# Mutating a minibinder against an RNase H domain protein

The target was the RNase H type-1 domain-containing protein from Candidatus Peregrinibacteria.

Target sequence: MGGTLNLYTDGGSRGNPGQAAIACVIEDPARGILLKEYAEVIGIETNNVAEYRALIEGLRIAKRYHPNKLVCHLDSELIVRQLNGTYRVKMEHLKQFVDEVQELAQSFSDITFVHIPREDNHRADALVNKALDNHPSPKYGS

Starting minibinder sequence: MTEILRIKFYLEGNKLILEEEFKGEIKRNEVDLSDEEVKKLKKNLEKYKDESGIPGVFSEEIEMEPSGDKDEIAINLLFDLVFLARR

The two are predicted to dock like this:
């Protein structure tokens, strides 16, 4: 029990907005093992909302492992800055996601959010793309 | 040493305008909206004011990492607003 776990999340849409999916990957780097891969199509969303929903679902899943420390890796600089408090969120629909992340984060004794380049988030990105490939976009009405 | 991205969103007729200001340079993007989309977005935007108190302008100042992608941040926020108008 305990130790450090890595959480990688990615959310994306085909079109912005467009058919969106979320993914998370949880690994135990000390043991060199993959604990969980998860992906889900979430309907029509923007890139920002998909990224936040991926993190929210990733935190819910990671909570089950009761880590001493959770390091959350995201390729969205905006979201990491919003969560680390270096950017005050004015847009109301994003505030709701920040508040939900902060509430979930209280379940962890030591949690950090770090920004990583997209190429370093390749496993989560691949899961998003696979989910979208298997669930073609619904038709948009005018 | 941080760099500041300043963004503004507002309506001009049937267009949603994004202005980005970075290092004294202004970049402008726009999205055409239908009359119904304008009505919906106008109601959303009128609760925001710029620094001079002018309503209907959403504005933000964002500290950027030296390697940060300012255009990606601004464009993603633009499309958040477009989605609110279209759903």
């Amino acid at each position: 029990m305990g130790g450090t776990l890595n959480l990688y999340t990615d959310g994306g849409s085909r079109g912005n907005p467009g058919q969106a999916a979320i993914a998370c990957v949880i690994e135990d780097p000390a043991r060199g093992i993959l604990l969980k891969e998860y992906a889900e199509v979430i309907g029509i969303e923007t890139n920002n909302v998909a990224e936040y929903r991926a993190l929210i679902e990733g935190l819910r899943i990671a909570k089950r492992y009761h880590p001493n420390k959770l390091v959350c890796h995201l390729d969205s600089e905006l979201i990491v800055r919003q969560l680390n408090g270096t950017y005050r969120v004015k847009m109301e629909h994003l505030k709701q996601f920040v508040d939900e992340v902060q509430e979930l984060a209280q379940s962890f004794s030591d949690i950090t959010f770090v920004h990583i380049p997209r190429e370093d988030n390749h496993r989560a990105d691949a899961l998003v793309n696979k989910a979208l490939d298997n669930h073609p976009s619904p038709k948009y009405g005018s | 040493m941080t760099e500041i991205l300043r963004i503004k969103f507002y309506l001009e007729g049937n267009k949603l305008i994004l202005e980005e200001e970075f290092k004294g340079e202004i970049k402008r993007n726009e999205v055409d909206l239908s009359d119904e989309e304008v009505k919906k977005l106008k109601k959303n935007l009128e609760k925001y004011k710029d620094e001079s108190g002018i309503p209907g302008v959403f504005s933000e100042e964002i500290e950027m990492e030296p390697s940060g992608d300012k255009d990606e941040i601004a464009i993603n926020l633009l499309f958040d607003l477009v989605f609110l108008a279209r759903r």

All structures and effects on binding described here were predicted by a model, and none was measured in a laboratory.

## Step 1: M64L+E65P

With M64L+E65P, computed binding went down from that of the starting sequence, which remained the working design. Binder M64, in strand 4, had only grazed the target, but loop residue E65 had hydrogen-bonded to target H115 and, through its backbone, to target E77. The variant could not be placed reliably. Proline lacks an amide hydrogen and restricts the backbone, making it a plausible cause, though neither mutation was tested alone.

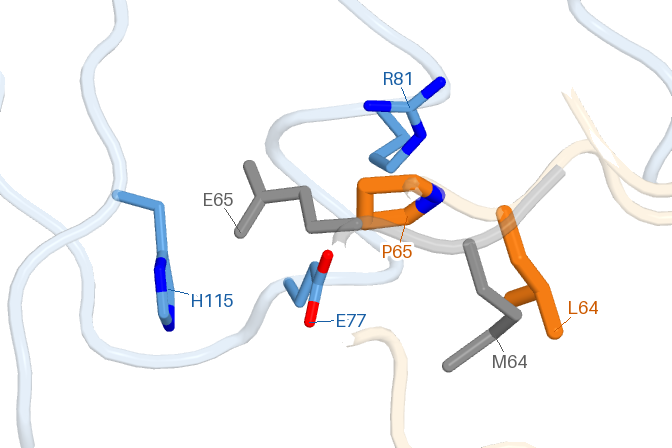
M64L+E65P near target E77, R81 and H115, with old side chains in gray, new ones in orange and target residues in blue. Dashes in these pictures mark polar contacts in a single prediction; the text counts only contacts that most of the models share.

## Step 2: E60L

E60L left computed binding about the same and was not kept. In strand 4, binder E60 had rested against target Y87 and K90. Leucine retained only the K90 contact, while binder Y48 gained packing against target E92. The negative charge at position 60 therefore seemed dispensable.

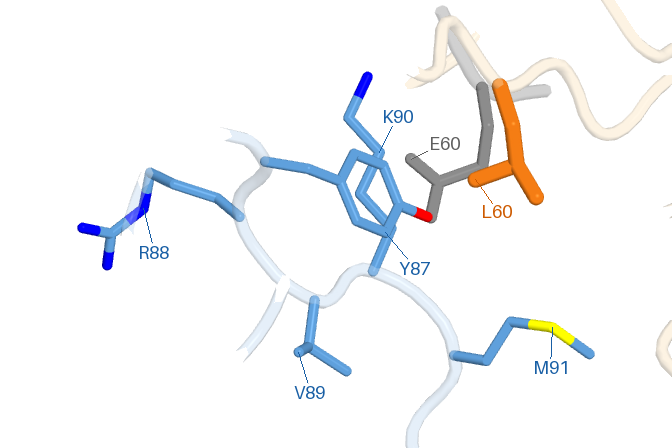
E60L beside the target stretch from Y87 to M91.

## Step 3: G68Y+N76L

The calculation disfavored G68Y+N76L. Binder G68, in a loop, had lain at the fringe of target E77, while N76 in helix 2 had hydrogen-bonded to target N16. No dependable arrangement emerged for the variant. Losing either glycine's flexibility or asparagine's polar amide could have hurt, and this step could not separate the two.

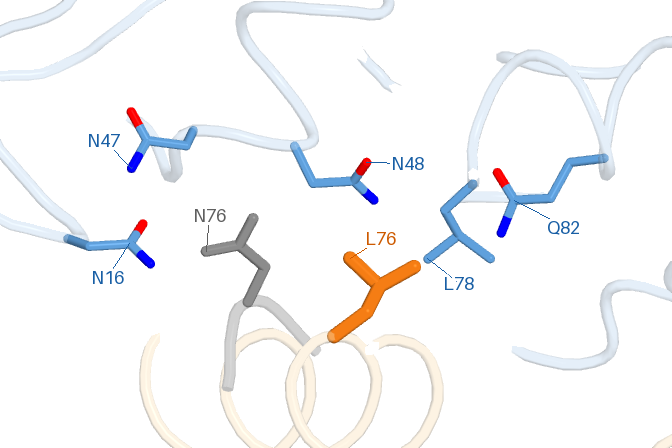
N76L among target N16, N47, N48, L78 and Q82.

## Step 4: I62T

I62T made little difference to predicted binding, so the working design stood. Threonine, branched like isoleucine, preserved this strand 4 position's packing against target Y87. Elsewhere, binder Y48 gained contact with target K90 and E92, and binder E51 formed a salt bridge with target R88, but binder D80 lost its hydrogen bond to target H93. These changes may have offset one another.

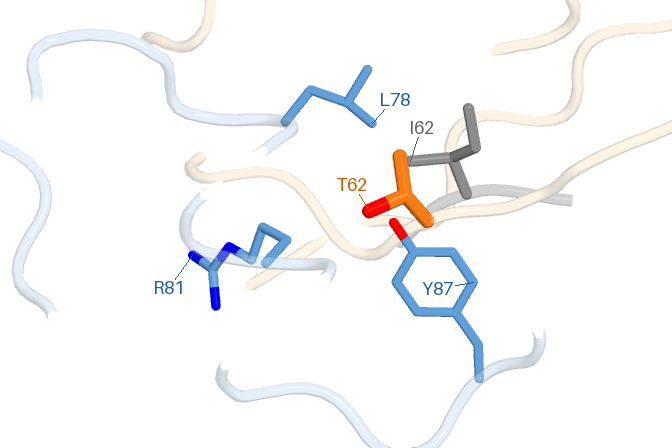
I62T with target L78, R81 and Y87.

## Step 5: F79I+L81R

The modelled interface deteriorated with F79I+L81R. In helix 2, binder F79 had leaned on target N16, and binder L81 on target M91. The variant's position was too uncertain to assign new contacts. A charged arginine would be a poor partner for nonpolar methionine, although the isoleucine may also have contributed.

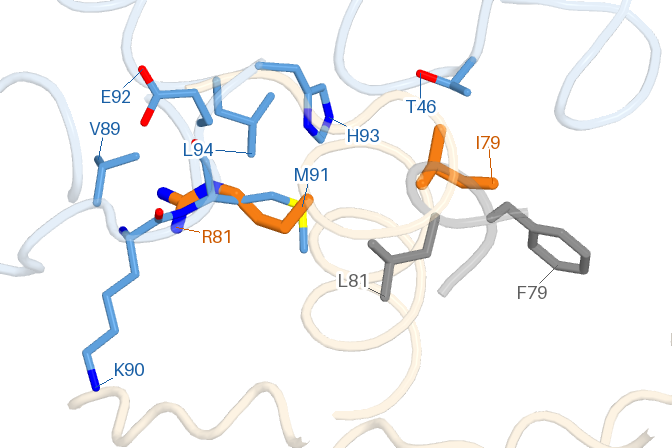
F79I+L81R laid onto the earlier design's pose, with target T46 and V89 through L94.

## Step 6: E60V

E60V was predicted to diminish binding. Binder E60 had contacted target Y87 and K90, whereas the valine variant gave no trustworthy complex. Because leucine had been tolerated, losing the charge was an unlikely explanation. Valine's branching next to the backbone may have fitted poorly here, but the contacts did not establish this.

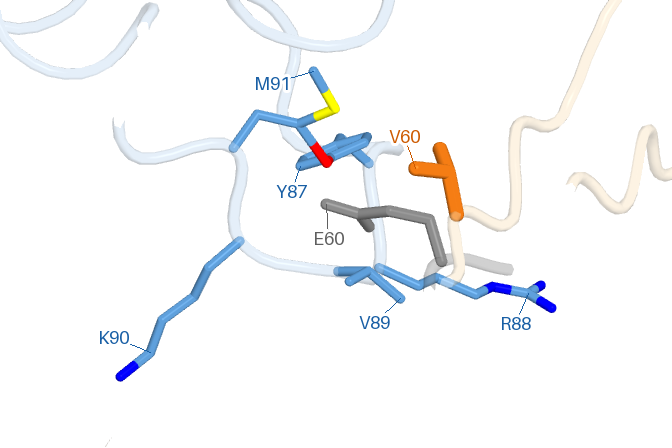
E60V alongside target Y87, R88, V89, K90 and M91.

## Step 7: D80T

Computed binding went down with D80T. From helix 2, binder D80 had both packed against and hydrogen-bonded to target T46, N48 and H93. With threonine, the model could not settle on a placement. A shorter, neutral side chain probably could not replace a carboxylate reaching polar partners in several directions.

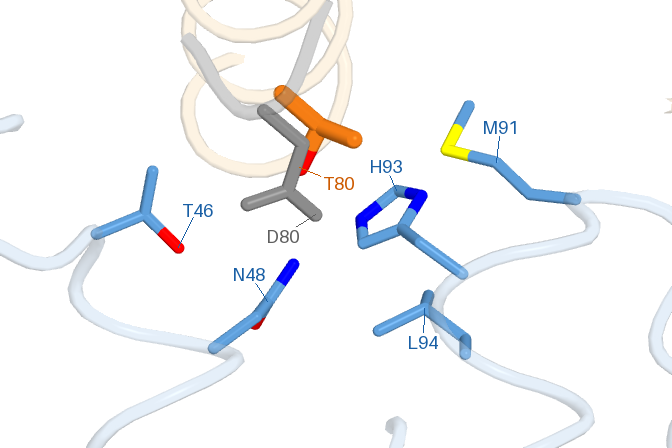
D80T laid onto the earlier design's pose, among target T46, N48, M91, H93 and L94.

## Step 8: M64Y

M64Y was disfavored by the calculation. Binder M64 had only brushed target E77 and R81, yet tyrosine left the binding geometry uncertain. Such light contacts did not explain the result. The rigid ring may have needed room that flexible methionine did not.

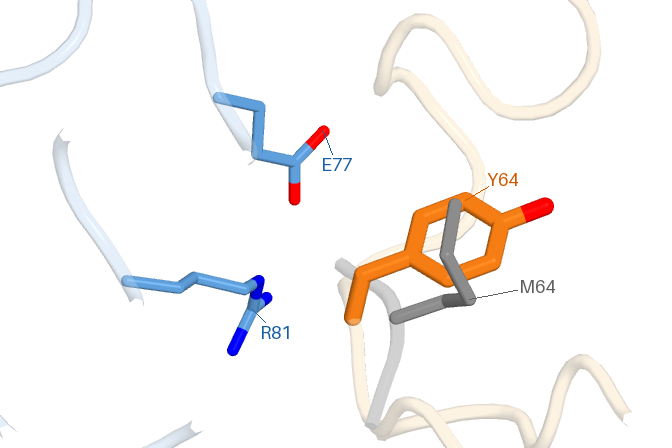
M64Y near target E77 and R81.

## Step 9: L77R

With L77R, the modelled interface deteriorated. Binder L77, in helix 2, had nestled against target L78 and M91, and the arginine variant had no reliable placement. This nonpolar patch probably offered little to repay the cost of stripping water from a charged group.

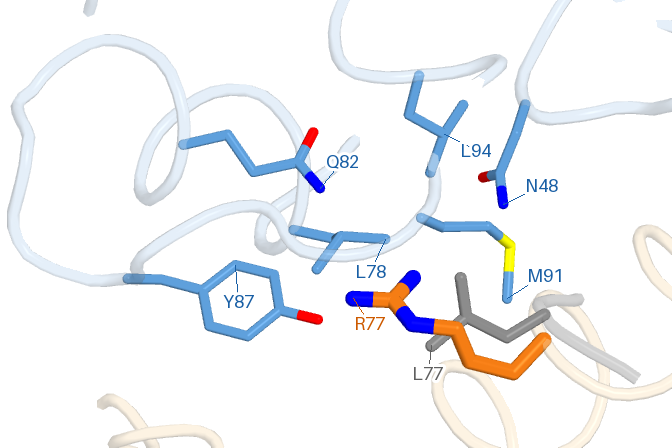
L77R laid onto the earlier design's pose, with target residues including L78, Y87 and M91.

## Step 10: N76L

On its own, N76L was predicted to diminish binding. Leucine could not supply the side-chain hydrogen bonding that binder N76 had offered target N16, and the complex became uncertain. This mutation thus sufficed for a loss like that in step 3, suggesting that the amide mattered. The effect of G68Y alone remained unknown.

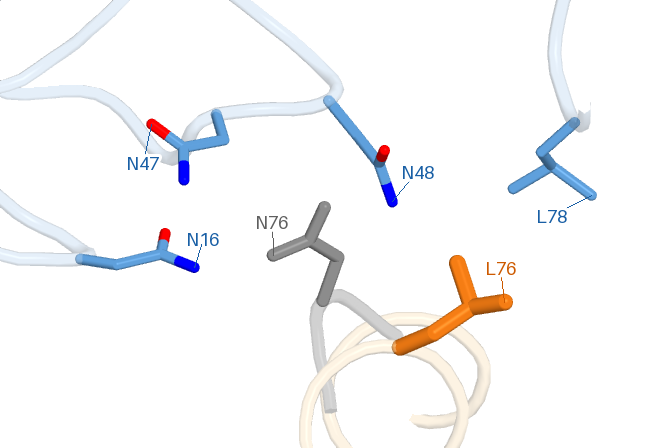
N76L laid onto the earlier design's pose, near target N16, N47, N48 and L78.

## Step 11: I73F

I73F sent computed binding down. Binder I73, in helix 2, had sat against target L78, while phenylalanine yielded no convincing arrangement. Both side chains are hydrophobic, so the likelier difficulty was the size and flat shape of the ring.

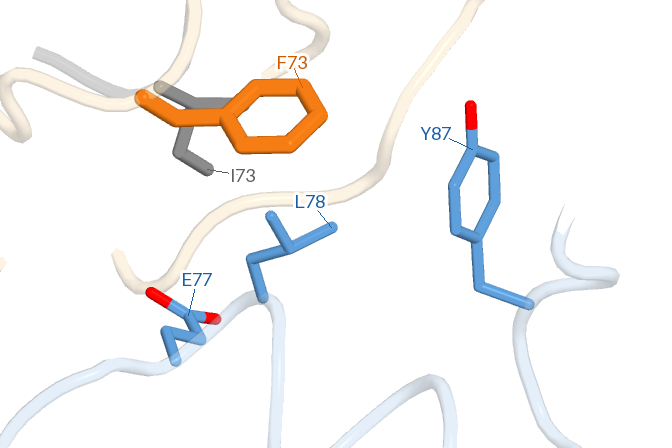
I73F with target E77, L78 and Y87.

## Step 12: F79V

F79V was predicted to boost binding and entered the working design. Valine maintained the packing against target N16, while binder E60 stopped packing against target K90. No new contact accounted for the gain. A compact side chain may simply have let helix 2 sit more comfortably against the target loop.

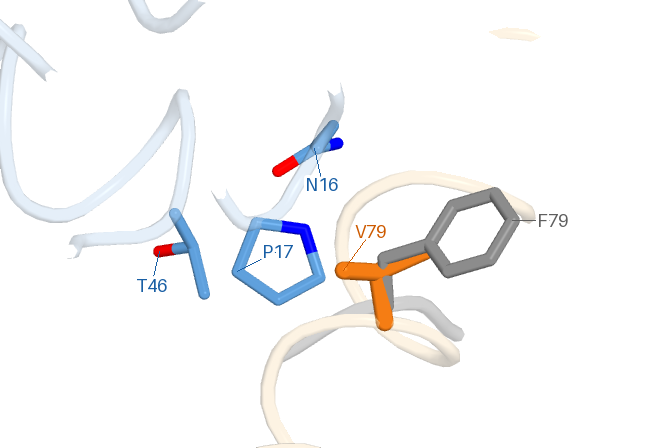
F79V beside target N16, P17 and T46.

## Step 13: F83Y

Added to the design carrying V79, F83Y left computed binding essentially level and was not retained. Binder F83, in helix 2, had covered target P17, I44, E45 and T46. Tyrosine packed against P17 alone, while binder D80 gained contact with target M91. The extra hydroxyl found no hydrogen-bond partner on the target.

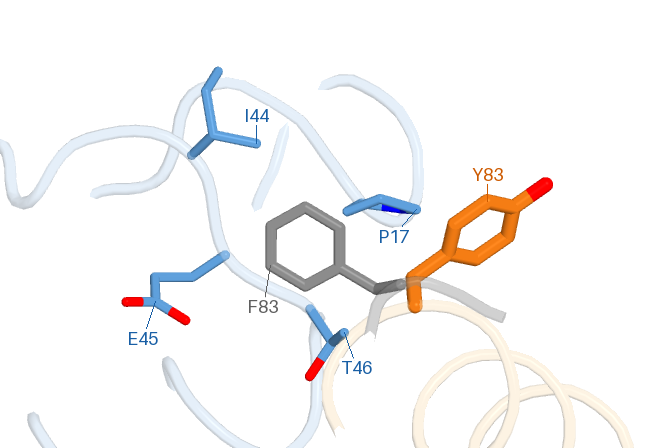
F83Y with target P17, I44, E45 and T46.

## Step 14: K47I

The calculation was indifferent to K47I, and lysine stayed. Binder K47, in helix 1, had formed a salt bridge with target E92, whereas isoleucine made no lasting contact. That ion pair apparently contributed little, as often happens when water competes for both charges.

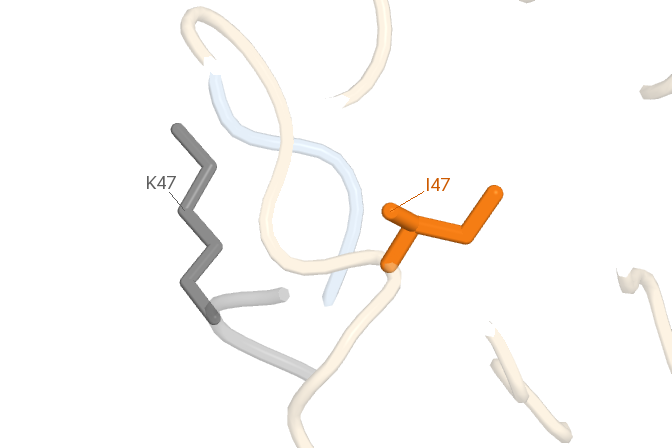
K47I with the old binder laid onto the new pose and no target residue near enough to draw.

## Step 15: E60N

Computed binding held steady with E60N, which was not carried forward. In this working design, binder E60 only skimmed target Y87 through K90, and asparagine skimmed just K90. Binder E72 gained a salt bridge with target R118, and binder E65 no longer sat close to the like charge of target E77. Neither apparently helpful change produced a net benefit.

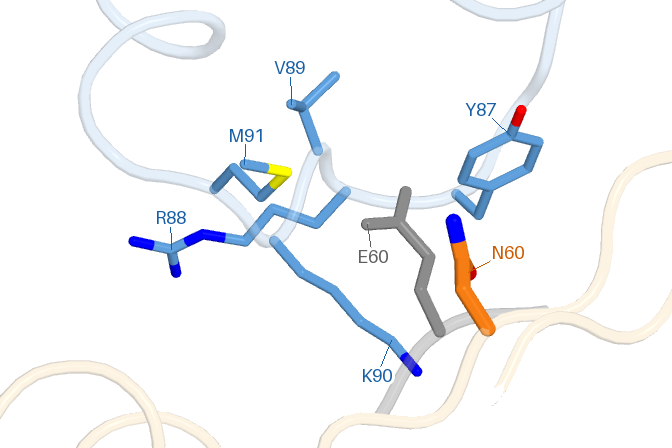
E60N next to target Y87 through M91.

## Step 16: T2L+N14K

The modelled interface improved with T2L+N14K, and both loop mutations joined the working design. Binder T2 had scarcely reached target R81, but leucine packed against it, while the backbone of binder E63 lost its hydrogen bond to that arginine. Binder position 14 made no persistent target contact before or after. Leucine suits the nonpolar stem of arginine, but an effect of K14 on charge or folding could not be excluded.

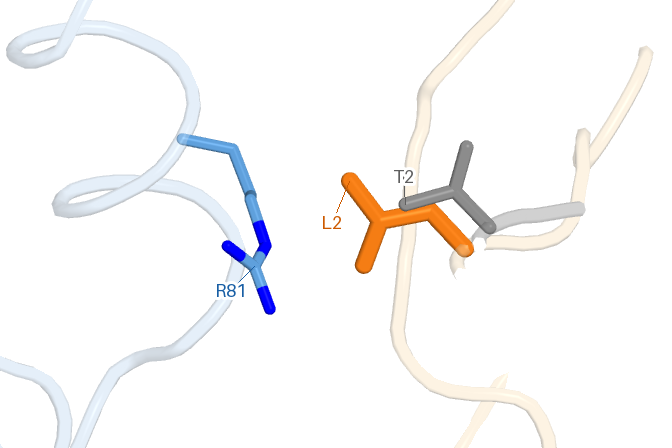
T2L beside target R81.

## Step 17: V79N

V79N was disfavored relative to the updated working design. Binder V79 had by then packed against target N16, P17 and T46. Asparagine kept only N16, adding a hydrogen bond to its backbone. Binder E63 and N76 gained hydrogen bonds to target R81 and N47, respectively, while binder E65 lost a salt bridge with R81. The new bonds apparently did not make up for the lost contacts.

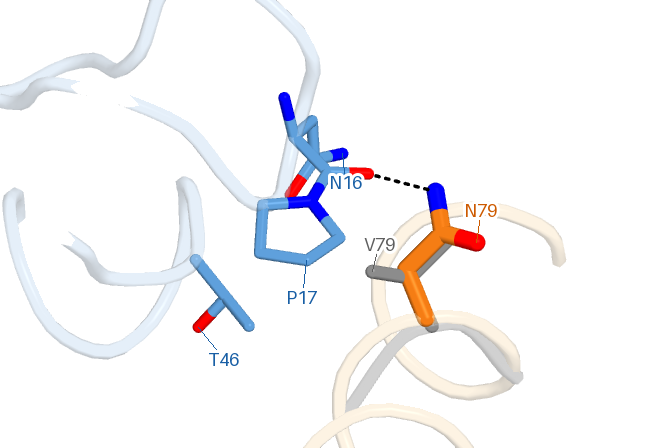
V79N with target N16, P17 and T46.

## Step 18: V79H

Computed binding went down with V79H, so valine remained. Like asparagine, histidine touched target N16 and hydrogen-bonded to its backbone but gave up target P17 and T46. Binder N76 again bonded to target N47. No salt bridge was lost this time, which pointed to valine's broader packing, or the cost of burying a polar group, as the shared explanation.

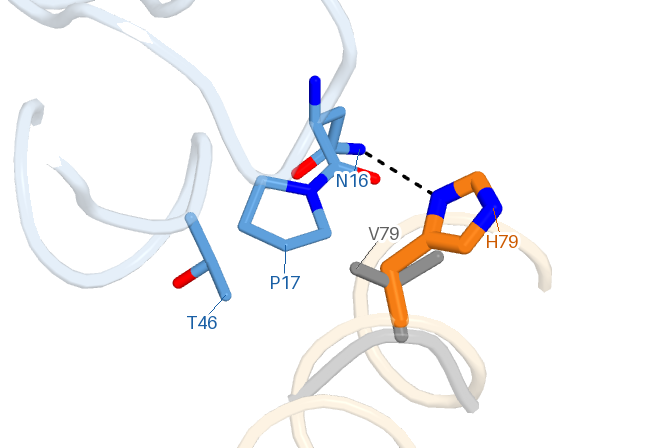
V79H near target N16, P17 and T46.

## Step 19: L84E

L84E was predicted to boost binding greatly and was adopted. Binder L84, in helix 2, had simply rested on target H93. Glutamate preserved that packing and added hydrogen bonds to H93 and to the backbone of target E92 and H93. Binder I4 and E61 also gained packing against target Y87, as did binder Y48 against target E92. Backbone amides at the start of a helix often lack partners, so the carboxylate probably capped this target helix.

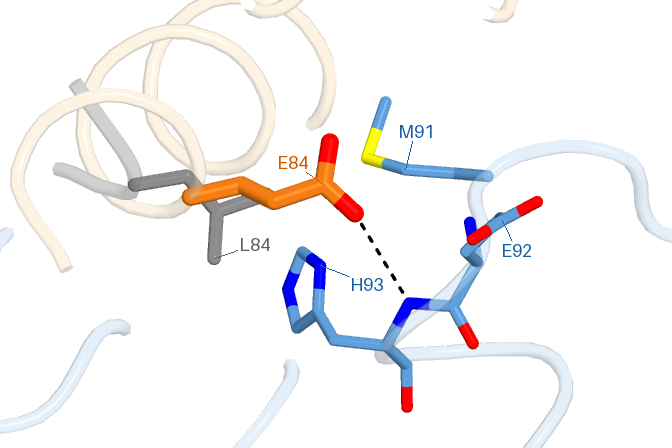
L84E with target M91, E92 and H93.

## The resulting design

The best design overall carried T2L+N14K+F79V+L84E. Its computed binding was far above that of the start, and its interface was predicted with confidence.

Final sequence: MLEILRIKFYLEGKKLILEEEFKGEIKRNEVDLSDEEVKKLKKNLEKYKDESGIPGVFSEEIEMEPSGDKDEIAINLLVDLVFEARR

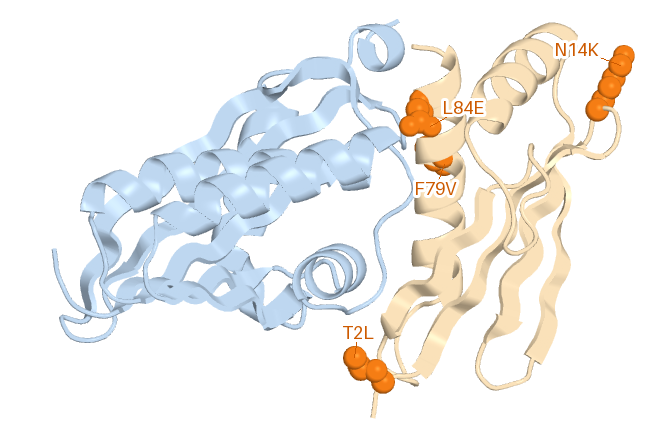
The whole final complex, with the target in pale blue, the binder in pale orange and side chains that differ from the start as orange spheres.

## What this target wants from a binder

The predictions favored a helix 2 that matched polar and nonpolar patches in turn. Its polar positions called for an amide at binder N76 facing target N16, a carboxylate at binder D80 among target T46, N48 and H93, and another at binder E84 reaching the backbone of target E92 and H93. Between them, aliphatic binder residues I73, L77 and L81 covered target L78 and M91. Compact, nonpolar valine was the preferred residue tried at binder position 79, and either phenylalanine or tyrosine served at 83.

Binder strand 4 and the following loop supported this helix, with F58 against target K90 and M91, and backbone hydrogen bonds from binder S59 and E65 to target K90 and E77, respectively. Binder L2 against target R81 was favored, though only tested together with K14. Binder positions 47, 60 and 62 tolerated some substitutions without benefit.

The predictions argued against arginine facing the nonpolar patch, aromatic rings at binder positions 64 and 73, valine at 60, leucine at 76 and threonine at 80. Proline at 65 was suspect but never isolated. Added hydrogen bonds were favored at binder position 84, where the existing packing survived, and disfavored at 79, where they came at its expense.